# A nanobody against a polyketide acyl carrier protein

The target is a polyketide biosynthesis acyl carrier protein from Actinomycetes.

Target sequence: MNQVEQAVRAAIVEILPDLPAAEITRDKSLRDLGADSVDRVEIISLLLHRLERAEPISNFAHIPDIGALIEHLSRGNS

Starting nanobody, numbered sequentially rather than by an antibody scheme: QVQLQESGGGLVQAGGSLRLSCAASGNTSSISATGWYRQAPGKERELVAGITSIGITVYADSVKGRFTISRDNAKNTVYLQMNSLKPEDTAVYYCAVRVRYYGGGSTTYRYWGQGTQVTVSS

In silico complex, binder last:
């Protein structure tokens, strides 16, 4: 599991602490995992901070699932 | 460890305005986000508006352009300004905070207020 995937999983568990880690699969969205709009902003903000990325949260509006989120954050940003 | 007090609810005519307040006390330094939620009879509770500790705001589509969330850090209070109120906005409004405790691992907890009734008559 790469550094980005580990960071994504950690941020989700941190914001949604009652969620079993096994439920986090690449085909699920944050909404599928029970995140409301505040939770999603918090997860993304935490990831941007920890991965030292300077991009707007609006870049994440059309990301459909955790797999796509990992792919986006694994690129050279933008 | 965080206590929340909502205020500002009441009865108002359609087209009117109310301002809800959510004052937090206790261990408030760990609050990462505050949200206003509402629940009408027979309906599920829905997020109305939220604001994070770094100032990012979100709104439900049904309230965009009419409601504004804001925060006064000196008073540990989050406000919901509700303008152009409609009968459909009638609900119990709850504030909730997300608190992140740093211990053996980071985790986030939610604390809820007791709710304040907003009734919009036509």
């Amino acid at each position: 599991m790469n550094q980005v995937e580990q960071a994504v999983r950690a941020a989700i568990v941190e914001i949604l602490p009652d969620l079993p880690a096994a439920e986090i699969t690449r085909d699920k969205s944050l909404r599928d995992l029970g995140a409301d709009s505040v939770d999603r902003v918090e997860i993304i903000s935490l990831l941007l901070h920890r991965l030292e990325r300077a991009e707007p949260i609006s870049n994440f509006a059309h990301i459909p699932d955790i797999g796509a989120l990992i792919e986006h954050l694994s690129r050279g940003n933008s | 460890q965080v206590q929340l007090q909502e205020s500002g609810g009441g009865l108002v005519q359609a087209g009117g305005s109310l301002r809800l307040s959510c004052a937090a006390s206790g261990n408030t330094s760990s609050i990462s986000a505050t949200g206003w939620y509402r629940q009408a009879p027979g309906k599920e509770r829905e997020l109305v508006a939220g604001i994070t500790s770094i100032g990012i705001t979100v709104y439900a589509d049904s309230v965009k352009g009419r409601f504004t969330i804001s925060r006064d850090n000196a008073k540990n209070t989050v406000y919901l300004q509700m303008n152009s109120l409609k009968p459909e906005d009638t609900a119990v409004y709850y504030c909730a905070v997300r608190v992140r405790y740093y211990g053996g691992g980071s985790t986030t907890y939610r604390y809820w207020g007791q709710g304040t009734q907003v009734t919009v008559s036509s």

All structures and effects on binding described here are computed predictions, not laboratory measurements.

## CDR3 beside target E14, and the start of CDR2

What does S106->G + T108->W do in the nanobody's CDR3? The pair is predicted to be deleterious, so the starting design remains the incumbent. S106 hydrogen-bonds to target E14, while T108 bonds to that residue's backbone and rests against target I15. The variant has no reliable placement; glycine's flexibility or tryptophan's bulk could disturb this pairing.

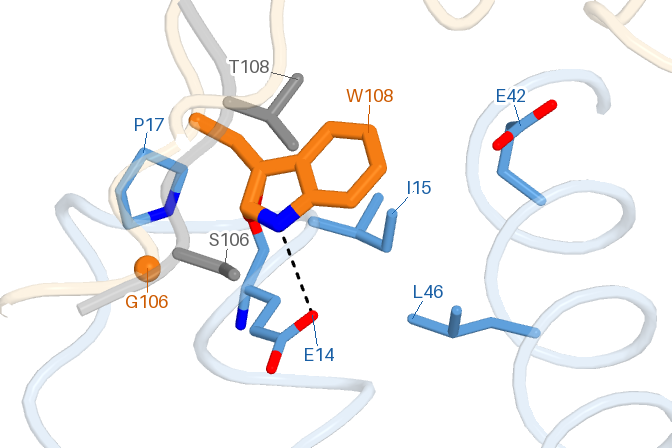
S106->G + T108->W near target E14, I15 and P17, with old side chains gray, new ones orange and target residues blue. Each close-up shows one of several predicted models, with close polar atoms joined by dashes; some don't hold up in repeat predictions, and the text doesn't count them.

How does G50->R + T107->N fare? The calculation strongly disfavors it. G50 in CDR2 grazes target V38, and T107 in CDR3 brushes target E14 and P17. The new contacts are uncertain. Arginine may not fit where glycine sits, though its effect cannot be separated from the asparagine's.

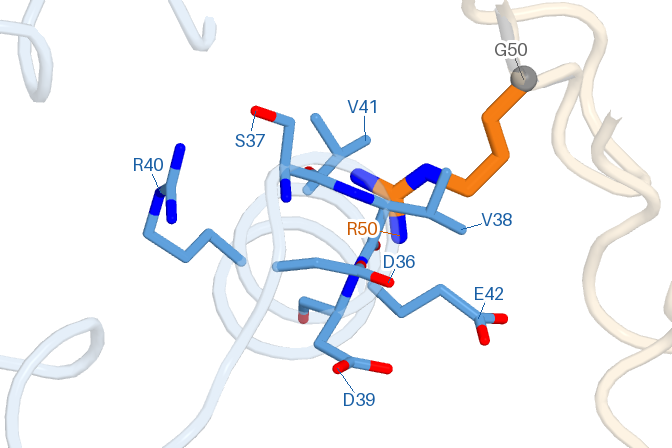
G50->R overlaid on the incumbent's pose, near target residues D36 through E42.

What about S106->N + T108->V in CDR3? This variant is predicted to destabilize the complex greatly, and its pose is unresolved. Valine keeps threonine's shape but lacks the hydroxyl that can bond to the backbone of target E14. That loss may matter, as may asparagine's extra length beside the same glutamate.

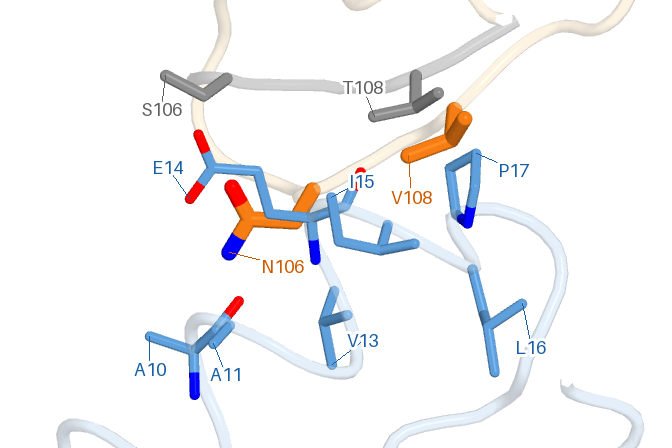
S106->N + T108->V overlaid on the incumbent's pose, near target E14, I15 and P17.

## CDR2 packing and the polar contacts of CDR3

What follows from V58->Y in CDR2? It is predicted to be strongly deleterious. V58 lies against target S37, at the start of a helix. The model cannot place the variant with confidence, perhaps because the aromatic ring needs more room than this spot offers.

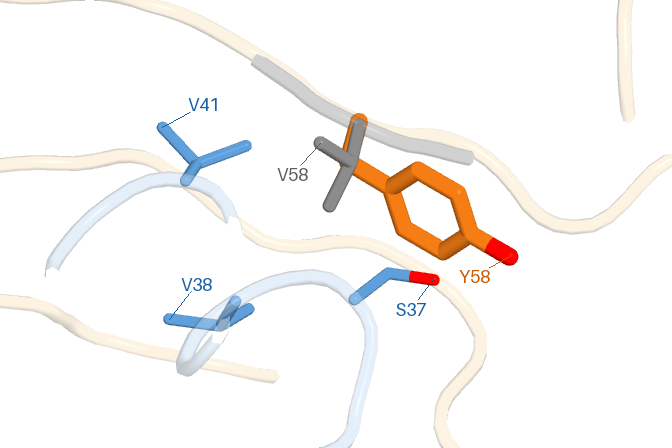
V58->Y overlaid on the incumbent's pose, near target S37, V38 and V41.

How does the complex respond to I56->A + R110->S? A large destabilization is predicted. I56 in CDR2 makes hydrophobic contact with target V41 and I57, and R110 in CDR3 forms a salt bridge with target D39. No dependable pose emerges, but the short, uncharged replacements would probably sacrifice both interactions.

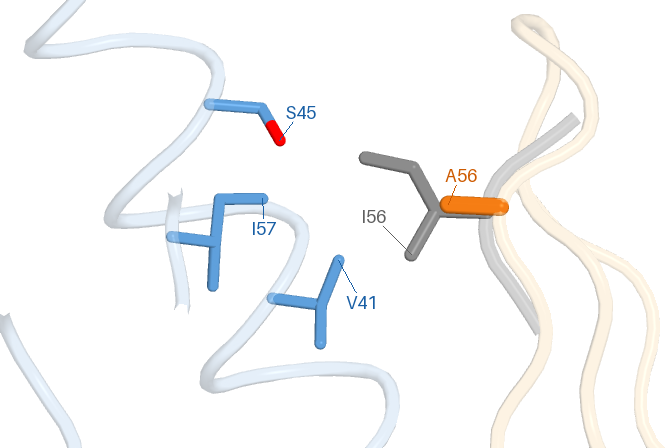
I56->A overlaid on the incumbent's pose, near target V41, S45 and I57.

What comes of T52->V + R110->K? The calculation disfavors the pair. T52 in CDR2 only skims target V41, and lysine retains the positive charge that R110 offers target D39. With the variant's placement uncertain, the contacts do not show which substitution is responsible.

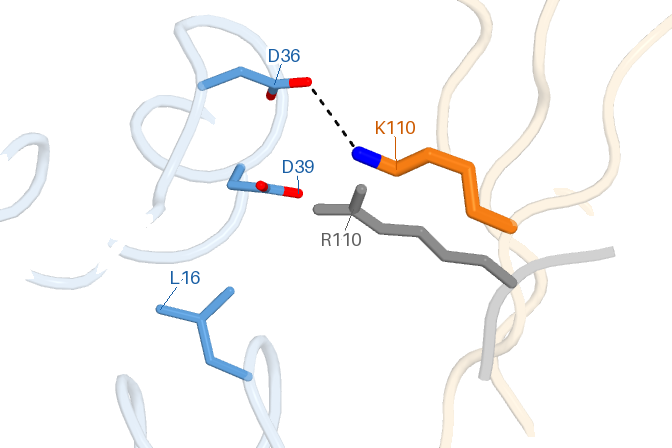
R110->K near target L16, D36 and D39.

What does T108->E do on its own? It is strongly disfavored by the calculation, which finds no trustworthy pose. Glutamate removes the hydroxyl beside the backbone of target E14 and brings a negative charge toward that acidic residue. Tryptophan and valine also lack the hydroxyl, suggesting that this site suits threonine's small, polar side chain.

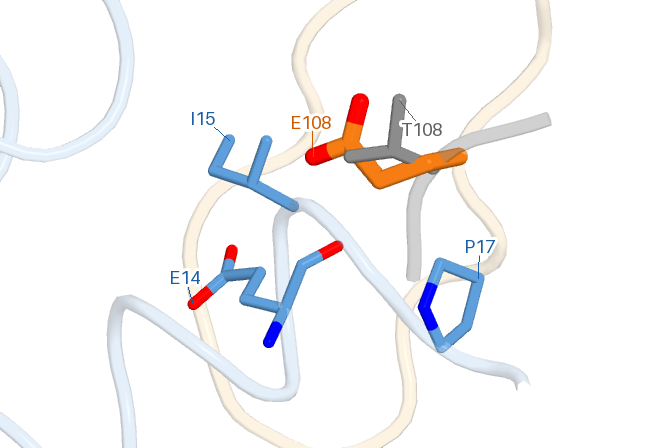
T108->E near target E14, I15 and P17.

Where does I54->G + R100->P lead? It is predicted to destabilize the complex. I54 in CDR2 hardly reaches target S45, whereas R100 in CDR3 pairs with the charge of target E14 and leans on target L46. Proline cannot form that salt bridge and restricts the backbone, a plausible cost, although the new geometry is unknown and glycine may contribute.

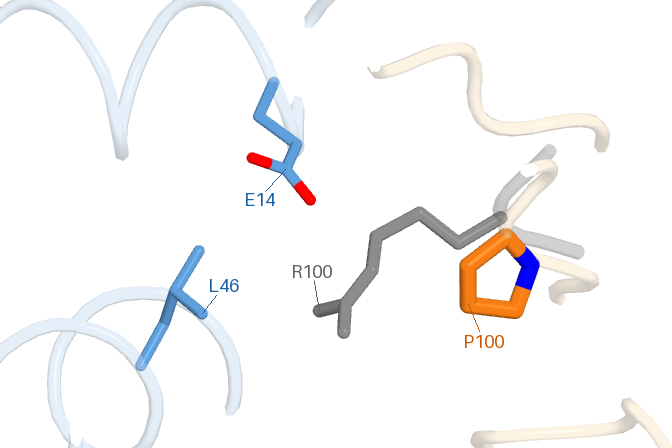
R100->P near target E14 and L46.

Does I56->L make a difference in CDR2? Yes, it is predicted to be deleterious. Leucine is similarly hydrophobic but branches farther from the backbone. The variant lacks a reliable pose, so it is only an inference that target V41 and I57 prefer isoleucine's shape.

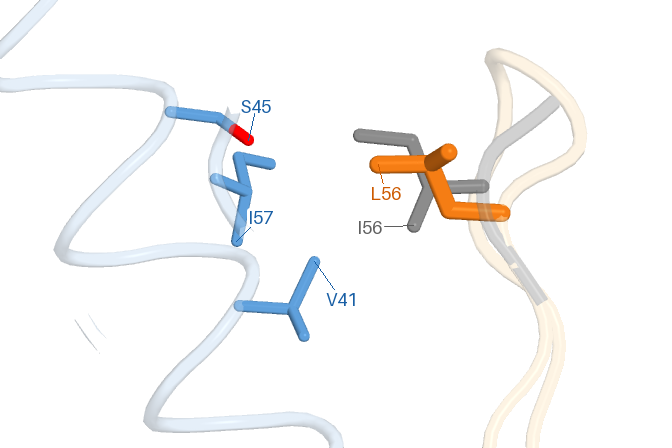
I56->L near target V41, S45 and I57.

## Around target E42 and E14

What is the effect of A33->Y in CDR1? The calculation disfavors it heavily. A33 sets its methyl group against target E42. Tyrosine probably crowds the helix there, though the model offers no firm arrangement to confirm this.

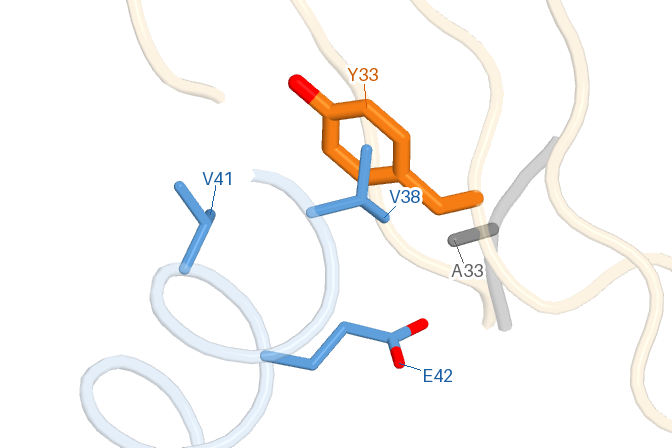
A33->Y near target V38, V41 and E42.

And Y109->R in CDR3? It is predicted to stabilize the complex, and this variant becomes the incumbent. Neither side chain touches the target steadily, so the effect appears indirect. Nanobody R98 gives up its salt bridge to target D36 and its contact with target V38, settling against target I15 and hydrogen-bonding to its backbone. Nanobody V58 gains contact with target V38. Extra positive charge may also suit this acidic surface.

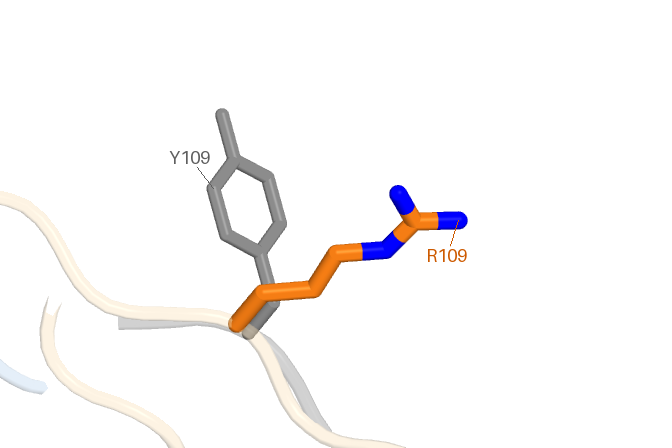
Y109->R, with no target residue close enough to draw.

How does R98->K in CDR3 compare with the new incumbent? It is disfavored by the calculation. Lysine keeps the salt bridges to target D39 and E42 but loses the packing and backbone hydrogen bond at target I15. Nanobody T108 also stops packing against target E14, although R110 gains a bridge to target D36. Arginine's broad guanidinium group seems to reach partners that lysine cannot hold all at once.

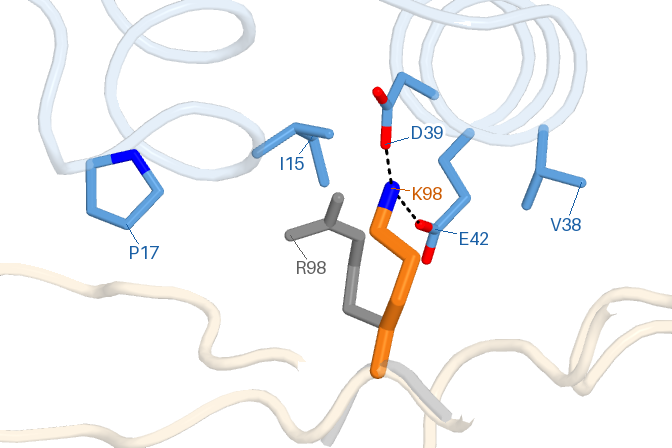
R98->K near target I15, D39 and E42.

What happens with I54->K + T107->A? The pair is predicted to be deleterious. In CDR2, lysine loses isoleucine's faint contact with target S45, while in CDR3 alanine brushes target E14 and P17 as threonine does. These small differences leave the result unexplained.

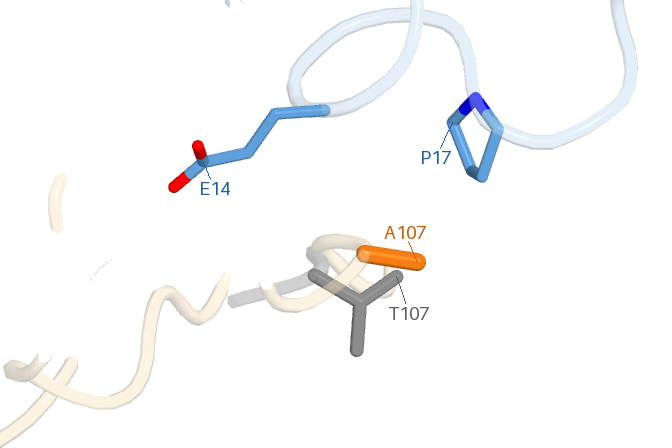
T107->A near target E14 and P17.

What does S106->P bring to CDR3? It is predicted to be beneficial and joins Y109->R in the incumbent. Proline rests on target E14 just as serine does, and nanobody R110 gains a salt bridge to target D36. The ring may hold the loop in a suitable shape, and serine's hydroxyl appears dispensable in this background.

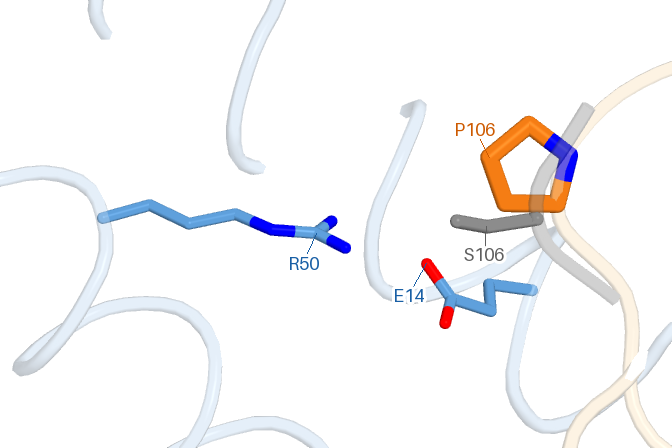
S106->P near target E14 and R50.

## CDR1 and the end of CDR3

How does S30->N + R110->K turn out? The calculation favors it, and both substitutions are carried forward. Position 30 in CDR1 has no lasting target contact before or after. At position 110, arginine bridges target D36 and D39, while lysine keeps only the bridge to D36, so the contacts do not explain the gain. R110->K also appears in the disfavored pair with T52->V, which suggests that its partner or background matters.

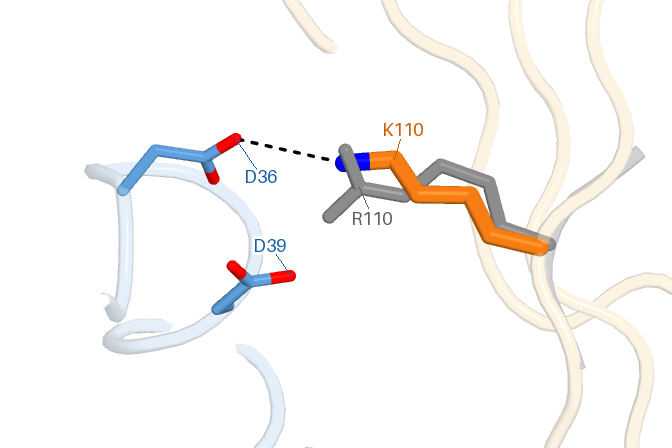
R110->K near target D36 and D39.

What results from S32->L + K110->E? It is predicted to destabilize the complex severely, and the incumbent stays. Leucine cannot supply the side-chain hydrogen bond from S32 in CDR1 to target E42, and glutamate would repel target D36 where K110 attracts it. Either could account for the result, as the variant's contacts cannot be established.

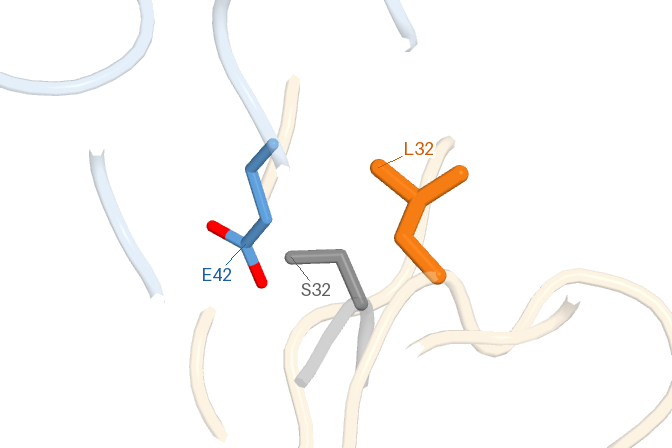
S32->L near target E42.

## The interface as a whole

The best design carries S30->N + S106->P + Y109->R + R110->K. The calculation strongly favors it over the starting nanobody and places its interface with confidence.

Final sequence: QVQLQESGGGLVQAGGSLRLSCAASGNTSNISATGWYRQAPGKERELVAGITSIGITVYADSVKGRFTISRDNAKNTVYLQMNSLKPEDTAVYYCAVRVRYYGGGPTTRKYWGQGTQVTVSS

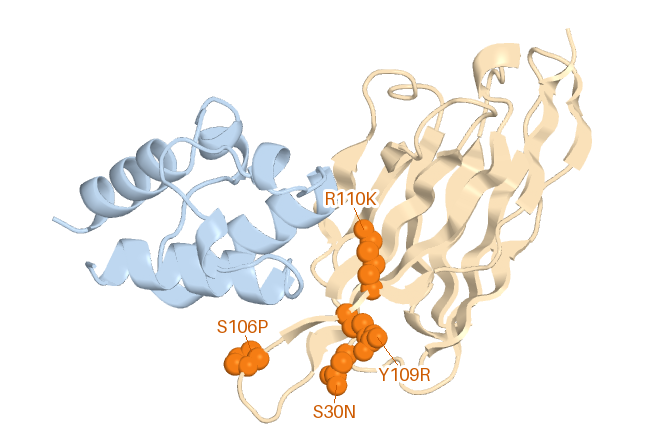
The final complex, with the target pale blue, the nanobody pale orange and side chains that differ from the start as orange spheres.

What does this target want from a binder? The predictions favor a positively charged CDR3 facing its acidic residues: R98 for target D39, E42 and the I15 backbone, R100 for target E14 despite the nearby like charge of target R50, and a basic residue at 110 for target D36. They also favor threonine at 108 and proline at 106 beside target E14, with arginine at 109 apparently helping indirectly.

Around these, nanobody S32 and framework Y37 provide modelled hydrogen bonds to target E42 and D36, respectively. Aliphatic side chains supply packing, with framework L47 and CDR2 V58 against target S37 and V38, and I56 against target V41.

The predictions argue against tyrosine at nanobody positions 33 and 58, glutamate at 108, and even the conservative I56->L and R98->K. Paired substitutions suggest, less directly, avoiding bulk at 50, loss of the polar contacts at 32 and 100, and a neutral or acidic residue at 110.